# Substitutions in a nanobody against a DUF3892 domain

The target was a DUF3892 domain-containing protein from Polyangiaceae, and the binder was a 118-residue nanobody.

Target sequence: MANYIGCVEHEDGRIKKLRVYESKEWKTKDRKTVVSEIDDSKTEYYTWYYNPKTEKYESGPQVNVVWVNRVAFLRTDRNNYAADNLGSLPPLDRCPF

Starting nanobody: EVQLVESGGGLVQPGGSLRLSCAASGYTISDAIMGWYRQAPGKGREFVAAIQSNGYKVYADSVKGRFTISRDNSKNTVYLQMNSLRAEDTAVYYCAAFGQNDPLKVYWGQGTQVTVSS

Computed backbone of the complex, before any changes:
């Protein structure tokens, strides 16, 4: 089953913690755990976001790990930018999940 | 069949208060994620507040400190207490329920109108 990321918390411009849907529950995971699950365990993660144009929650693109100079970044595109980018997900303190 | 029925909307002056209710049937709210959204004329529906399955409450920045979400499991009902109302709070307010075993399912109520005007 696919996992989902609904919310993210940043620290110093980088994702530190993620609110994820896994095994029929929402839980908080740190960055390293999610990177390892995607990169090592091949776990599939997708974003789960509210689309104000359609007024619905929707599955977004697959989340990938992109390595730049031996540093891992979480992205929904496959660009080799040295930055996390999962789109416009709310922070944990405004996360409905 | 899941039904969510909002009530408690109306006309209120700025600075006033309203309490919205969302009665659920065909759906047990006790450990569910429940939320309130609103839609002003000509705008998209936006997040207002949610109460997570563990009881933790979250709010949009624009309402934090003024609105309080709560639930009463014995009445299968979610509430939104709205204080210090402003003109920009004018909207149709919708209750949302997220599936207990599939939060990818979202159930919506039909909405209740809140109008804040002098």
């Amino acid at each position: 089953m696919a996992n989902y990321i609904g919310c993210v918390e940043h620290e110093d411009g980088r994702i530190k913690k993620l609110r994820v849907y896994e095994s029929k529950e929402w839980k908080t995971k740190d960055r390293k755990t999610v990177v390892s699950e995607i990169d090592d365990s091949k776990t599939e993660y997708y974003t789960w976001y509210y689309n104000p144009k359609t007024e619905k929650y929707e599955s977004g693109p697959q989340v990938n790990v992109v390595w730049v100079n031996r540093v891992a970044f979480l992205r929904t595109d496959r660009n080799n930018y040295a930055a996390d980018n999962l789109g416009s997900l709310p922070p944990l303190d405004r996360c409905p999940f | 069949e899941v039904q969510l029925v909002e009530s408690g909307g109306g006309l209120v002056q700025p600075g006033g208060s309203l309490r919205l209710s969302c009665a659920a049937s065909g759906y047990t709210i006790s450990d569910a994620i429940m939320g309130w959204y609103r839609q002003a004329p000509g705008k998209g529906r936006e997040f207002v507040a949610a109460i997570q399955s563990n009881g933790y409450k979250v709010y949009a920045d624009s309402v934090k400190g003024r609105f309080t979400i709560s639930r009463d499991n014995s009445k299968n009902t979610v509430y939104l207490q709205m204080n210090s109302l402003r003109a920009e709070d004018t909207a149709v307010y919708y209750c949302a329920a997220f599936g207990q075993n599939d939060p990818l399912k979202v159930y919506w109520g039909q909405g209740t109108q809140v109008t804040v005007s002098s």

Nothing was measured: the structures were predicted, and each effect came from comparing modelled interfaces. Numbering runs sequentially along each chain, without an antibody scheme.

The starting nanobody covered two neighbouring patches. Its Ile33, Ala50, Gln52 and Val58 gathered around the target's C-terminal loop, Arg94 to Phe97. CDR3 lay across aromatic strand residues, the target's Tyr4, Tyr21, Trp48 and Tyr57. From the framework, Tyr37 hydrogen-bonded to target Tyr57, while Arg45 and Asp61 formed salt bridges with target Glu55 and Arg94, respectively.

Each mutant was compared with the template, the best design so far. Substituted residues always belong to the nanobody.

## Pro103Ala

Pro103 in CDR3 packed against target Tyr21. With alanine there, predicted binding was essentially unchanged, and the template was kept. Ala103 still reached Tyr21, and the nanobody's Leu104 now touched it too, suggesting that the proline ring was dispensable.

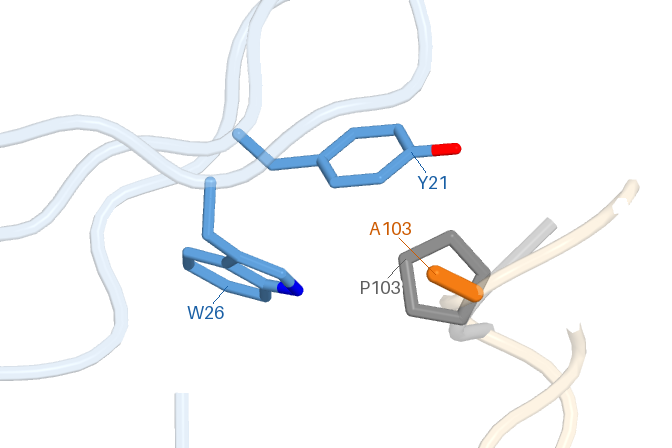
Pro103Ala beside target Tyr21 and Trp26, with the old side chain gray, the new one orange and target residues blue. The close-ups each come from a single predicted structure, whose polar contacts are dashed; the text follows the consensus of the predictions, so the two can differ.

## Gln52Asn, Pro103Arg, Val106Phe

Gln52 hydrogen-bonded to the backbone of target Cys95 and Phe97 and lay against Pro96 and Phe97. Pro103 met target Tyr21, and Val106 met Tyr57. Predicted affinity fell. The mutant had no reliable placement, so its contacts were unknown. Asparagine may have been too short to reach the backbone, although either bulkier substitution could also have interfered.

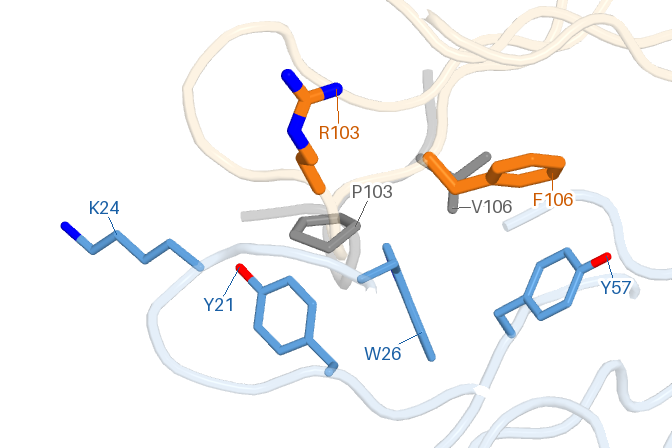
Pro103Arg and Val106Phe with target Tyr21, Lys24, Trp26 and Tyr57.

## Gln52Tyr, Phe98Leu, Asn101Trp

Besides Gln52, with its bonds to the target's C-terminal backbone, this mutant replaced Phe98, which rested on target Tyr57 and Phe97, and Asn101, which grazed Tyr21 and Lys24. The set was predicted to destabilize the complex severely, and no clear binding mode emerged. A rigid tyrosine at 52 might not reproduce glutamine's hydrogen bonds, but its effect was not isolated.

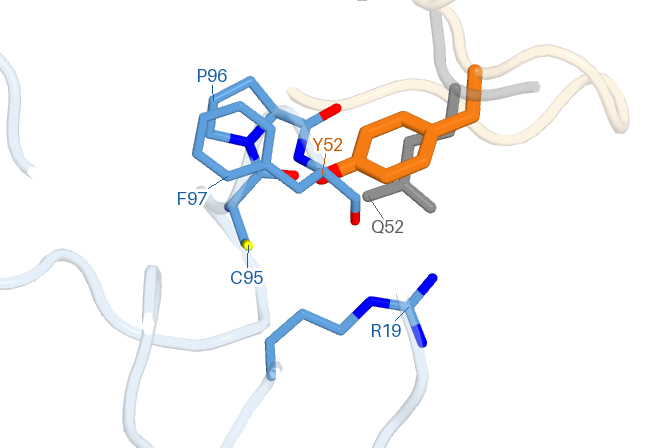
Gln52Tyr, overlaid on the template's pose, with target Arg19, Cys95, Pro96 and Phe97.

## Ile33Asn, Val58Ile, Pro103Ala

Ile33 in CDR1 contacted target Trp26 and Phe97, Val58 sat on Arg94 and Cys95, and Pro103 touched Tyr21. Predicted binding was greatly reduced, with the docking left uncertain. Since Pro103Ala had been neutral alone, the likelier causes were a polar amide against aromatic rings at 33 or extra bulk at 58.

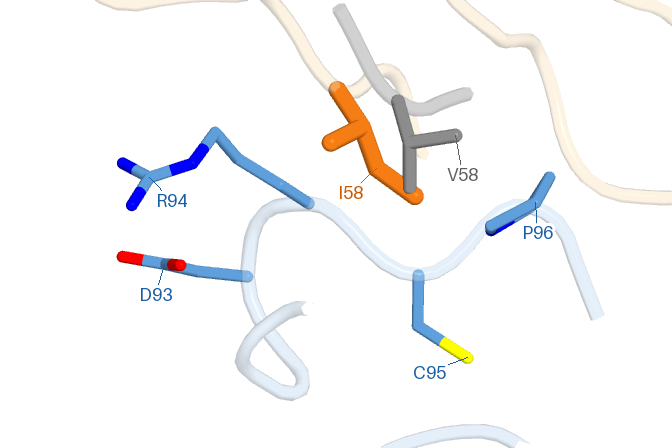
Val58Ile beside the target loop from Asp93 to Pro96.

## Phe98Tyr

Phe98, at the base of CDR3, packed against both Tyr57 and Phe97 of the target. Adding a hydroxyl made predicted affinity drop sharply, and the complex could no longer be modelled with confidence. This single substitution suggested a tight, nonpolar site with no room or hydrogen-bond partner for the hydroxyl.

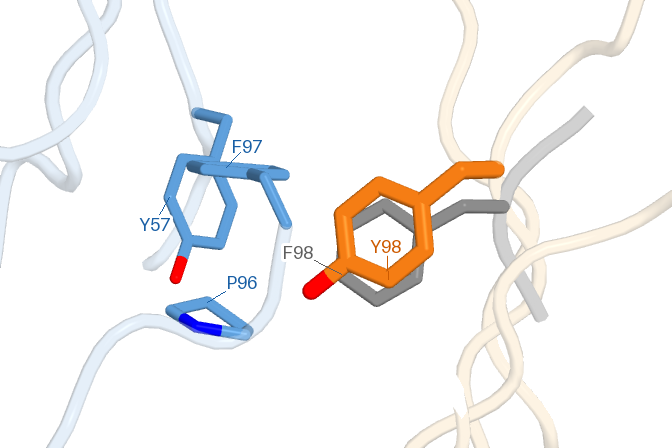
Phe98Tyr with target Tyr57, Pro96 and Phe97.

## Ile33Val, Val58Leu, Pro103Tyr

In the template, Ile33 leaned on target Trp26 and Phe97, Val58 on Arg94 and Cys95, and Pro103 on Tyr21. This combination was expected to reduce affinity substantially. No dependable structure showed why, but valine could have left a gap at 33, and leucine or tyrosine could have crowded the target.

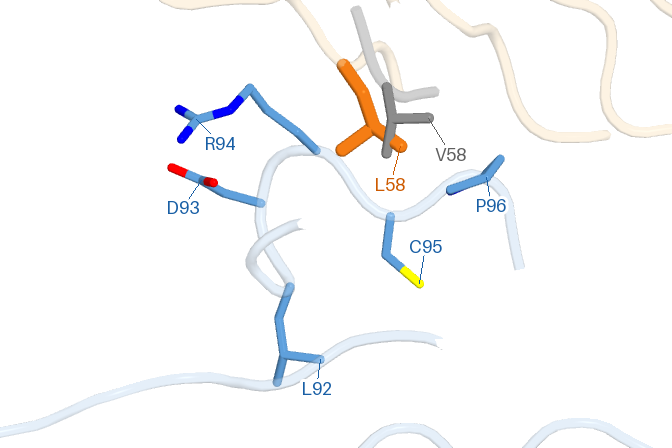
Val58Leu alongside target Leu92 to Pro96.

## Tyr59Glu, Asn101Glu, Leu104Arg

Tyr59 only brushed target Arg94, and Asn101 was similarly marginal near Tyr21 and Lys24, whereas Leu104 packed on Tyr4 and Trp48. Predicted affinity decreased steeply, and the nanobody found no settled position. Any attraction between the glutamates and nearby basic residues may have been outweighed by putting a charge into the aromatic patch.

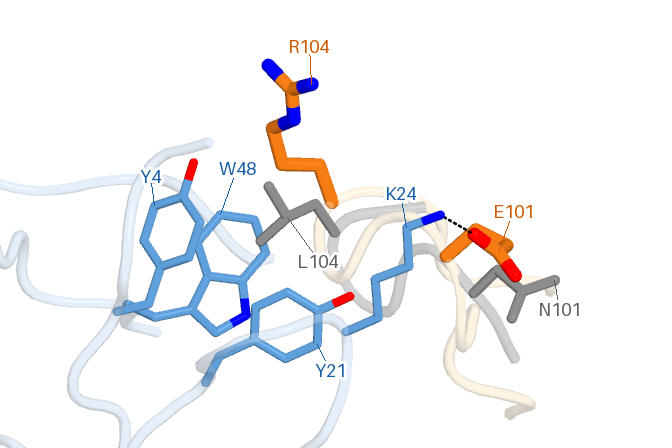
Leu104Arg and Asn101Glu with target Tyr4, Tyr21, Lys24 and Trp48.

## Tyr59Arg, Phe98Val, Leu104Phe

Tyr59 lay at the fringe by target Arg94, Phe98 contacted Tyr57 and Phe97, and Leu104 contacted Tyr4 and Trp48. A large loss of binding was predicted, without a trustworthy pose. Valine may have underfilled position 98, and Arg59 could have repelled Arg94. The role of Phe104 was unresolved.

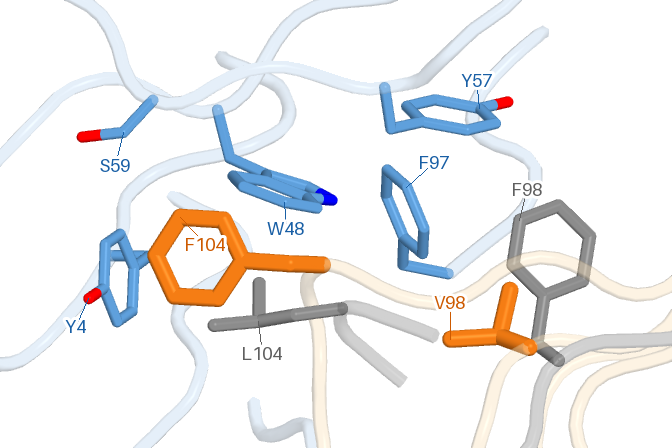
Leu104Phe and Phe98Val among target Tyr4, Trp48, Tyr57, Ser59 and Phe97.

## Val58Glu, Gln100Leu, Leu104Thr

Val58 covered target Arg94 and Cys95, Gln100 hardly reached Lys24, and Leu104 sat against Tyr4 and Trp48. Together the substitutions were predicted to weaken the complex greatly, leaving its geometry undefined. Two hydrophobic contact residues had become polar, which plausibly cost more than glutamate could gain near Arg94.

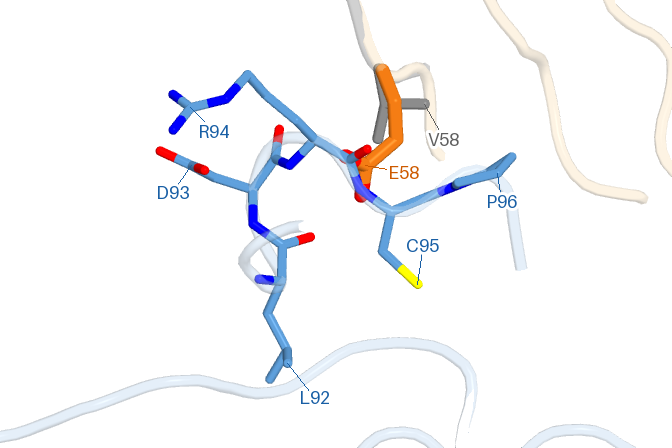
Val58Glu, superimposed on the template's pose, with target Leu92 to Pro96.

## Asp102Asn, Leu104Val, Val106Ile

Within CDR3, Asp102 skimmed target Tyr21, Leu104 packed on Tyr4 and Trp48, and Val106 touched Tyr57. Predicted binding was much reduced, and no convincing complex formed. The substitutions were conservative, but valine may have been too short at 104, or losing aspartate's charge may have reshaped the loop.

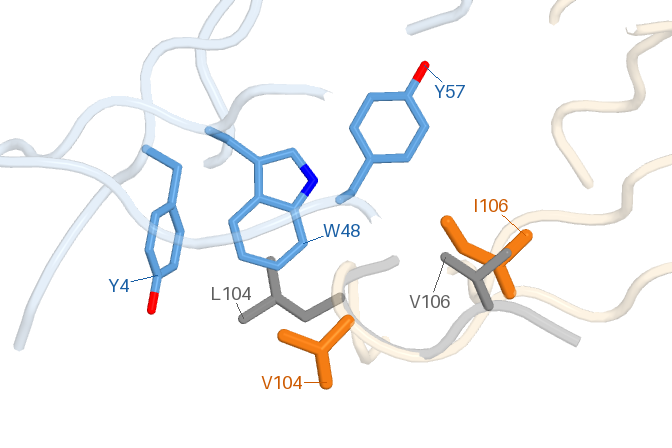
Leu104Val and Val106Ile with target Tyr4, Trp48 and Tyr57.

## Gln52Arg, Gln100Ala, Asn101Ser

Gln52 held the backbone of target Cys95 and Phe97, while Gln100 and Asn101 made glancing contact with Lys24, and Asn101 also with Tyr21. Predicted affinity rose, and this mutant became the template.

Arg52 kept the backbone hydrogen bonds and the packing on Phe97, despite lying near the like-charged target Arg19. It left target Pro96, which the nanobody's Ile33 now contacted. Ala100 and Ser101 had no persistent partners. A long, flexible donor may suit the exposed backbone, or smaller side chains may have eased CDR3 into place, but the contacts did not clearly explain the gain.

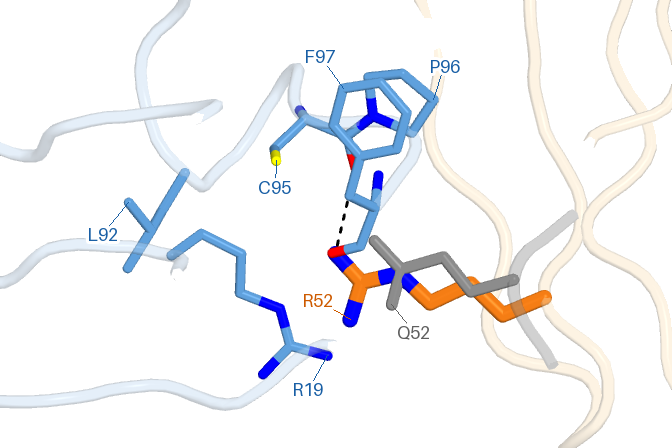
Gln52Arg with target Arg19, Leu92, Cys95, Pro96 and Phe97.

## Ile33Tyr, Ala50Ile, Asp102His

Ile33 now rested on target Pro96 and Phe97, Ala50 touched Pro96, and Asp102 had no lasting contact. Predicted affinity fell a long way, and the template was retained. The mutant's orientation was uncertain, but enlarging both residues facing Pro96 probably left the target loop too little room.

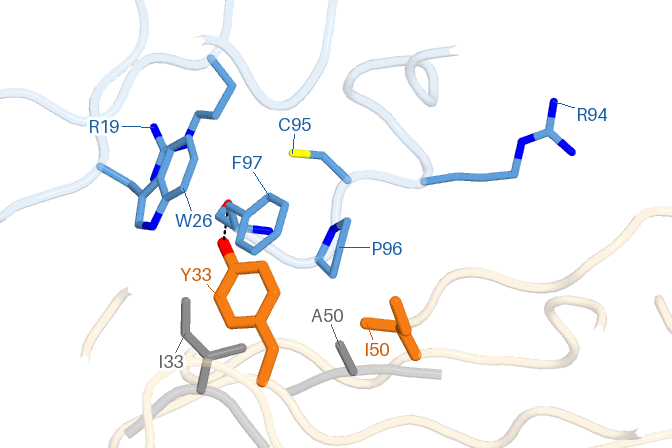
Ile33Tyr and Ala50Ile near target Arg19, Trp26 and Arg94 to Phe97.

## Phe98Leu, Leu104Tyr, Val106Met

Phe98 packed on target Tyr57 and Phe97, Leu104 on Tyr4, Tyr21 and Trp48, and Val106 on Tyr57. These substitutions were predicted to stabilize the complex, and all were carried into the template.

Leu98 contacted Tyr57 and Pro96, Met106 stayed on Tyr57, and Tyr104 packed on Tyr4 and Trp48 while adding a hydrogen bond to Tyr4. Elsewhere, the nanobody's Lys64 formed a salt bridge with target Asp93, the Ser101 backbone bonded to Tyr21, and Pro103 reached Trp48. Its Gln39 lost a hydrogen bond to target Glu55, and Arg45 lost contact with Tyr50.

Tyrosine's combination of ring and hydroxyl plausibly helped, though no substitution was isolated. Leucine was evidently tolerated at 98 here, which shifted suspicion for the earlier Phe98Leu mutant's loss toward Gln52Tyr or Asn101Trp.

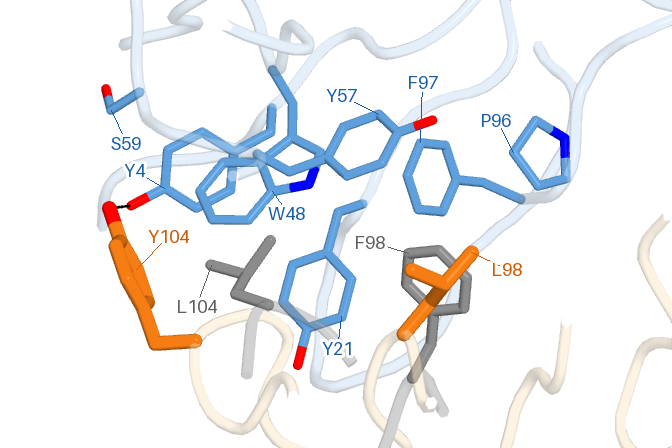
Leu104Tyr and Phe98Leu with target Tyr4, Tyr21, Trp48, Tyr57, Ser59, Pro96 and Phe97.

## Ile33Val, Ser101Arg, Pro103Val

Ile33 contacted target Phe97, Ser101 bonded through its backbone to Tyr21, and Pro103 lay on Tyr21 and Trp48. Predicted binding was reduced, so the template stood. Val33 touched Pro96 instead of Phe97, Arg101 kept the backbone bond, and Val103 added target Tyr4 and Trp26 to its partners. Broader contact at 103 was therefore not enough. Lost packing on Phe97, or arginine's charge near target Lys24, may have offset it.

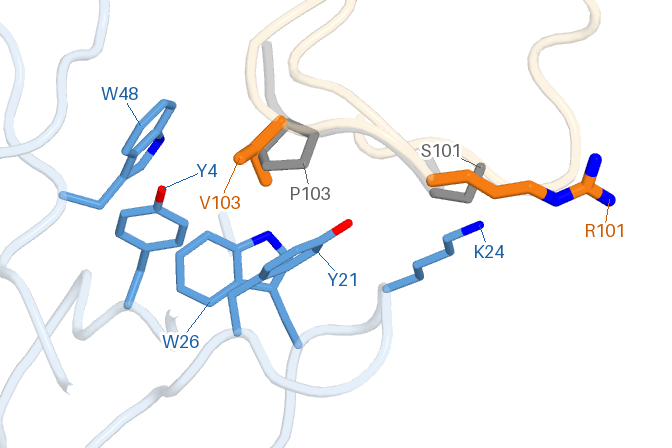
Pro103Val and Ser101Arg with target Tyr4, Tyr21, Lys24, Trp26 and Trp48.

## Arg52Tyr, Tyr104Phe, Met106Val

Arg52 bonded to the backbone of target Cys95 and Phe97, Tyr104 bonded to Tyr4 and packed on Trp48, and Met106 touched Tyr57. Predicted affinity decreased drastically, with no credible pose. Valine at 106 had served in earlier templates, so the loss more likely came from removing the arginine, the hydroxyl at 104, or both.

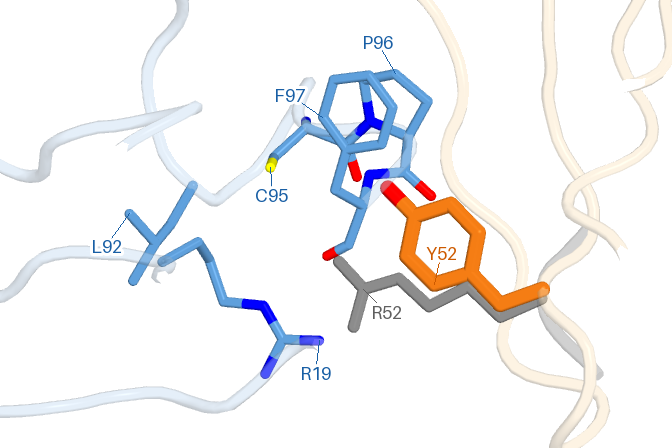
Arg52Tyr, placed on the template's pose, with target Arg19, Leu92, Cys95, Pro96 and Phe97.

## Met106Gln

Met106 packed against target Tyr57. Glutamine in its place was expected to enhance affinity, and the substitution was adopted. Gln106 kept that packing, extended it to Lys56 and hydrogen-bonded to the Tyr57 backbone. The nanobody's Arg45 regained target Tyr50, while Trp108 gave up a bond to the Glu55 backbone and settled against Lys56 and Tyr57. Glutamine probably suited the site by matching methionine's reach while offering an amide to the strand's backbone.

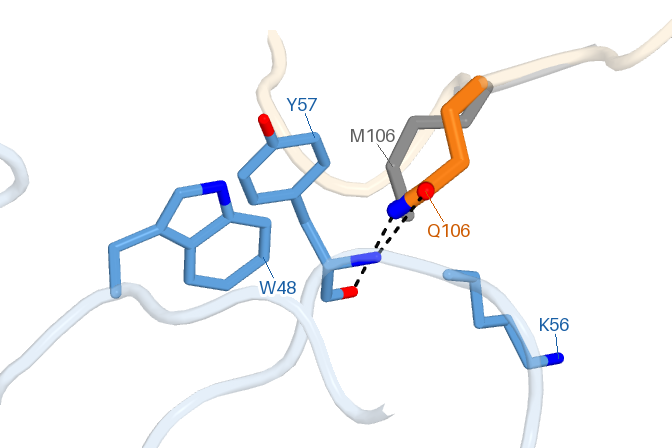
Met106Gln with target Trp48, Lys56 and Tyr57.

## The resulting design and the target's preferences

The Met106Gln mutant was the best design overall, with a confidently modelled interface and predicted binding far better than the start. In all, it carried Gln52Arg, Phe98Leu, Gln100Ala, Asn101Ser, Leu104Tyr and Val106Gln.

Final nanobody: EVQLVESGGGLVQPGGSLRLSCAASGYTISDAIMGWYRQAPGKGREFVAAIRSNGYKVYADSVKGRFTISRDNSKNTVYLQMNSLRAEDTAVYYCAALGASDPYKQYWGQGTQVTVSS

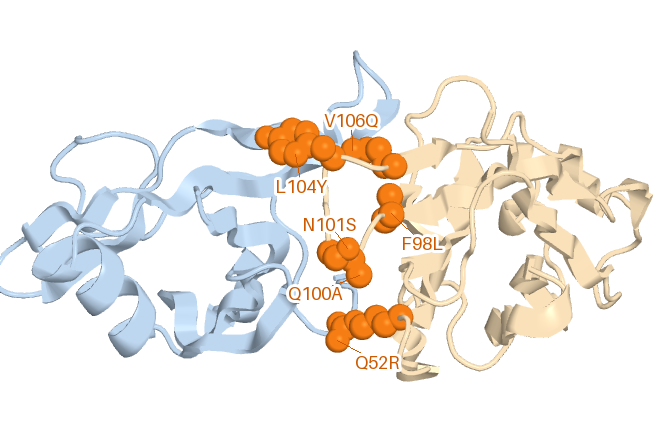
The final complex, with the target pale blue, the nanobody pale orange and side chains that differ from the start as orange spheres.

At the target's C-terminal loop, the predictions favored a long hydrogen-bond donor at nanobody position 52, surrounded by the compact nonpolar Ile33, Ala50 and Val58. Position 98, between target Tyr57 and Phe97, accepted leucine or phenylalanine. On the strands, the favored design placed tyrosine at 104 against target Tyr4 and Trp48, and glutamine at 106 along the Tyr57 backbone, with small residues at 100 and 101. The framework completed the interface through Tyr37, Phe47 and Trp108, and through salt bridges from Arg45, Asp61 and Lys64 to target Glu55, Arg94 and Asp93.

The clearest substitution to avoid was tyrosine at 98. The predictions also disfavored extra bulk at 33, 50 or 58, asparagine or tyrosine at 52, and short or charged residues at 104, although these were tested only in combinations.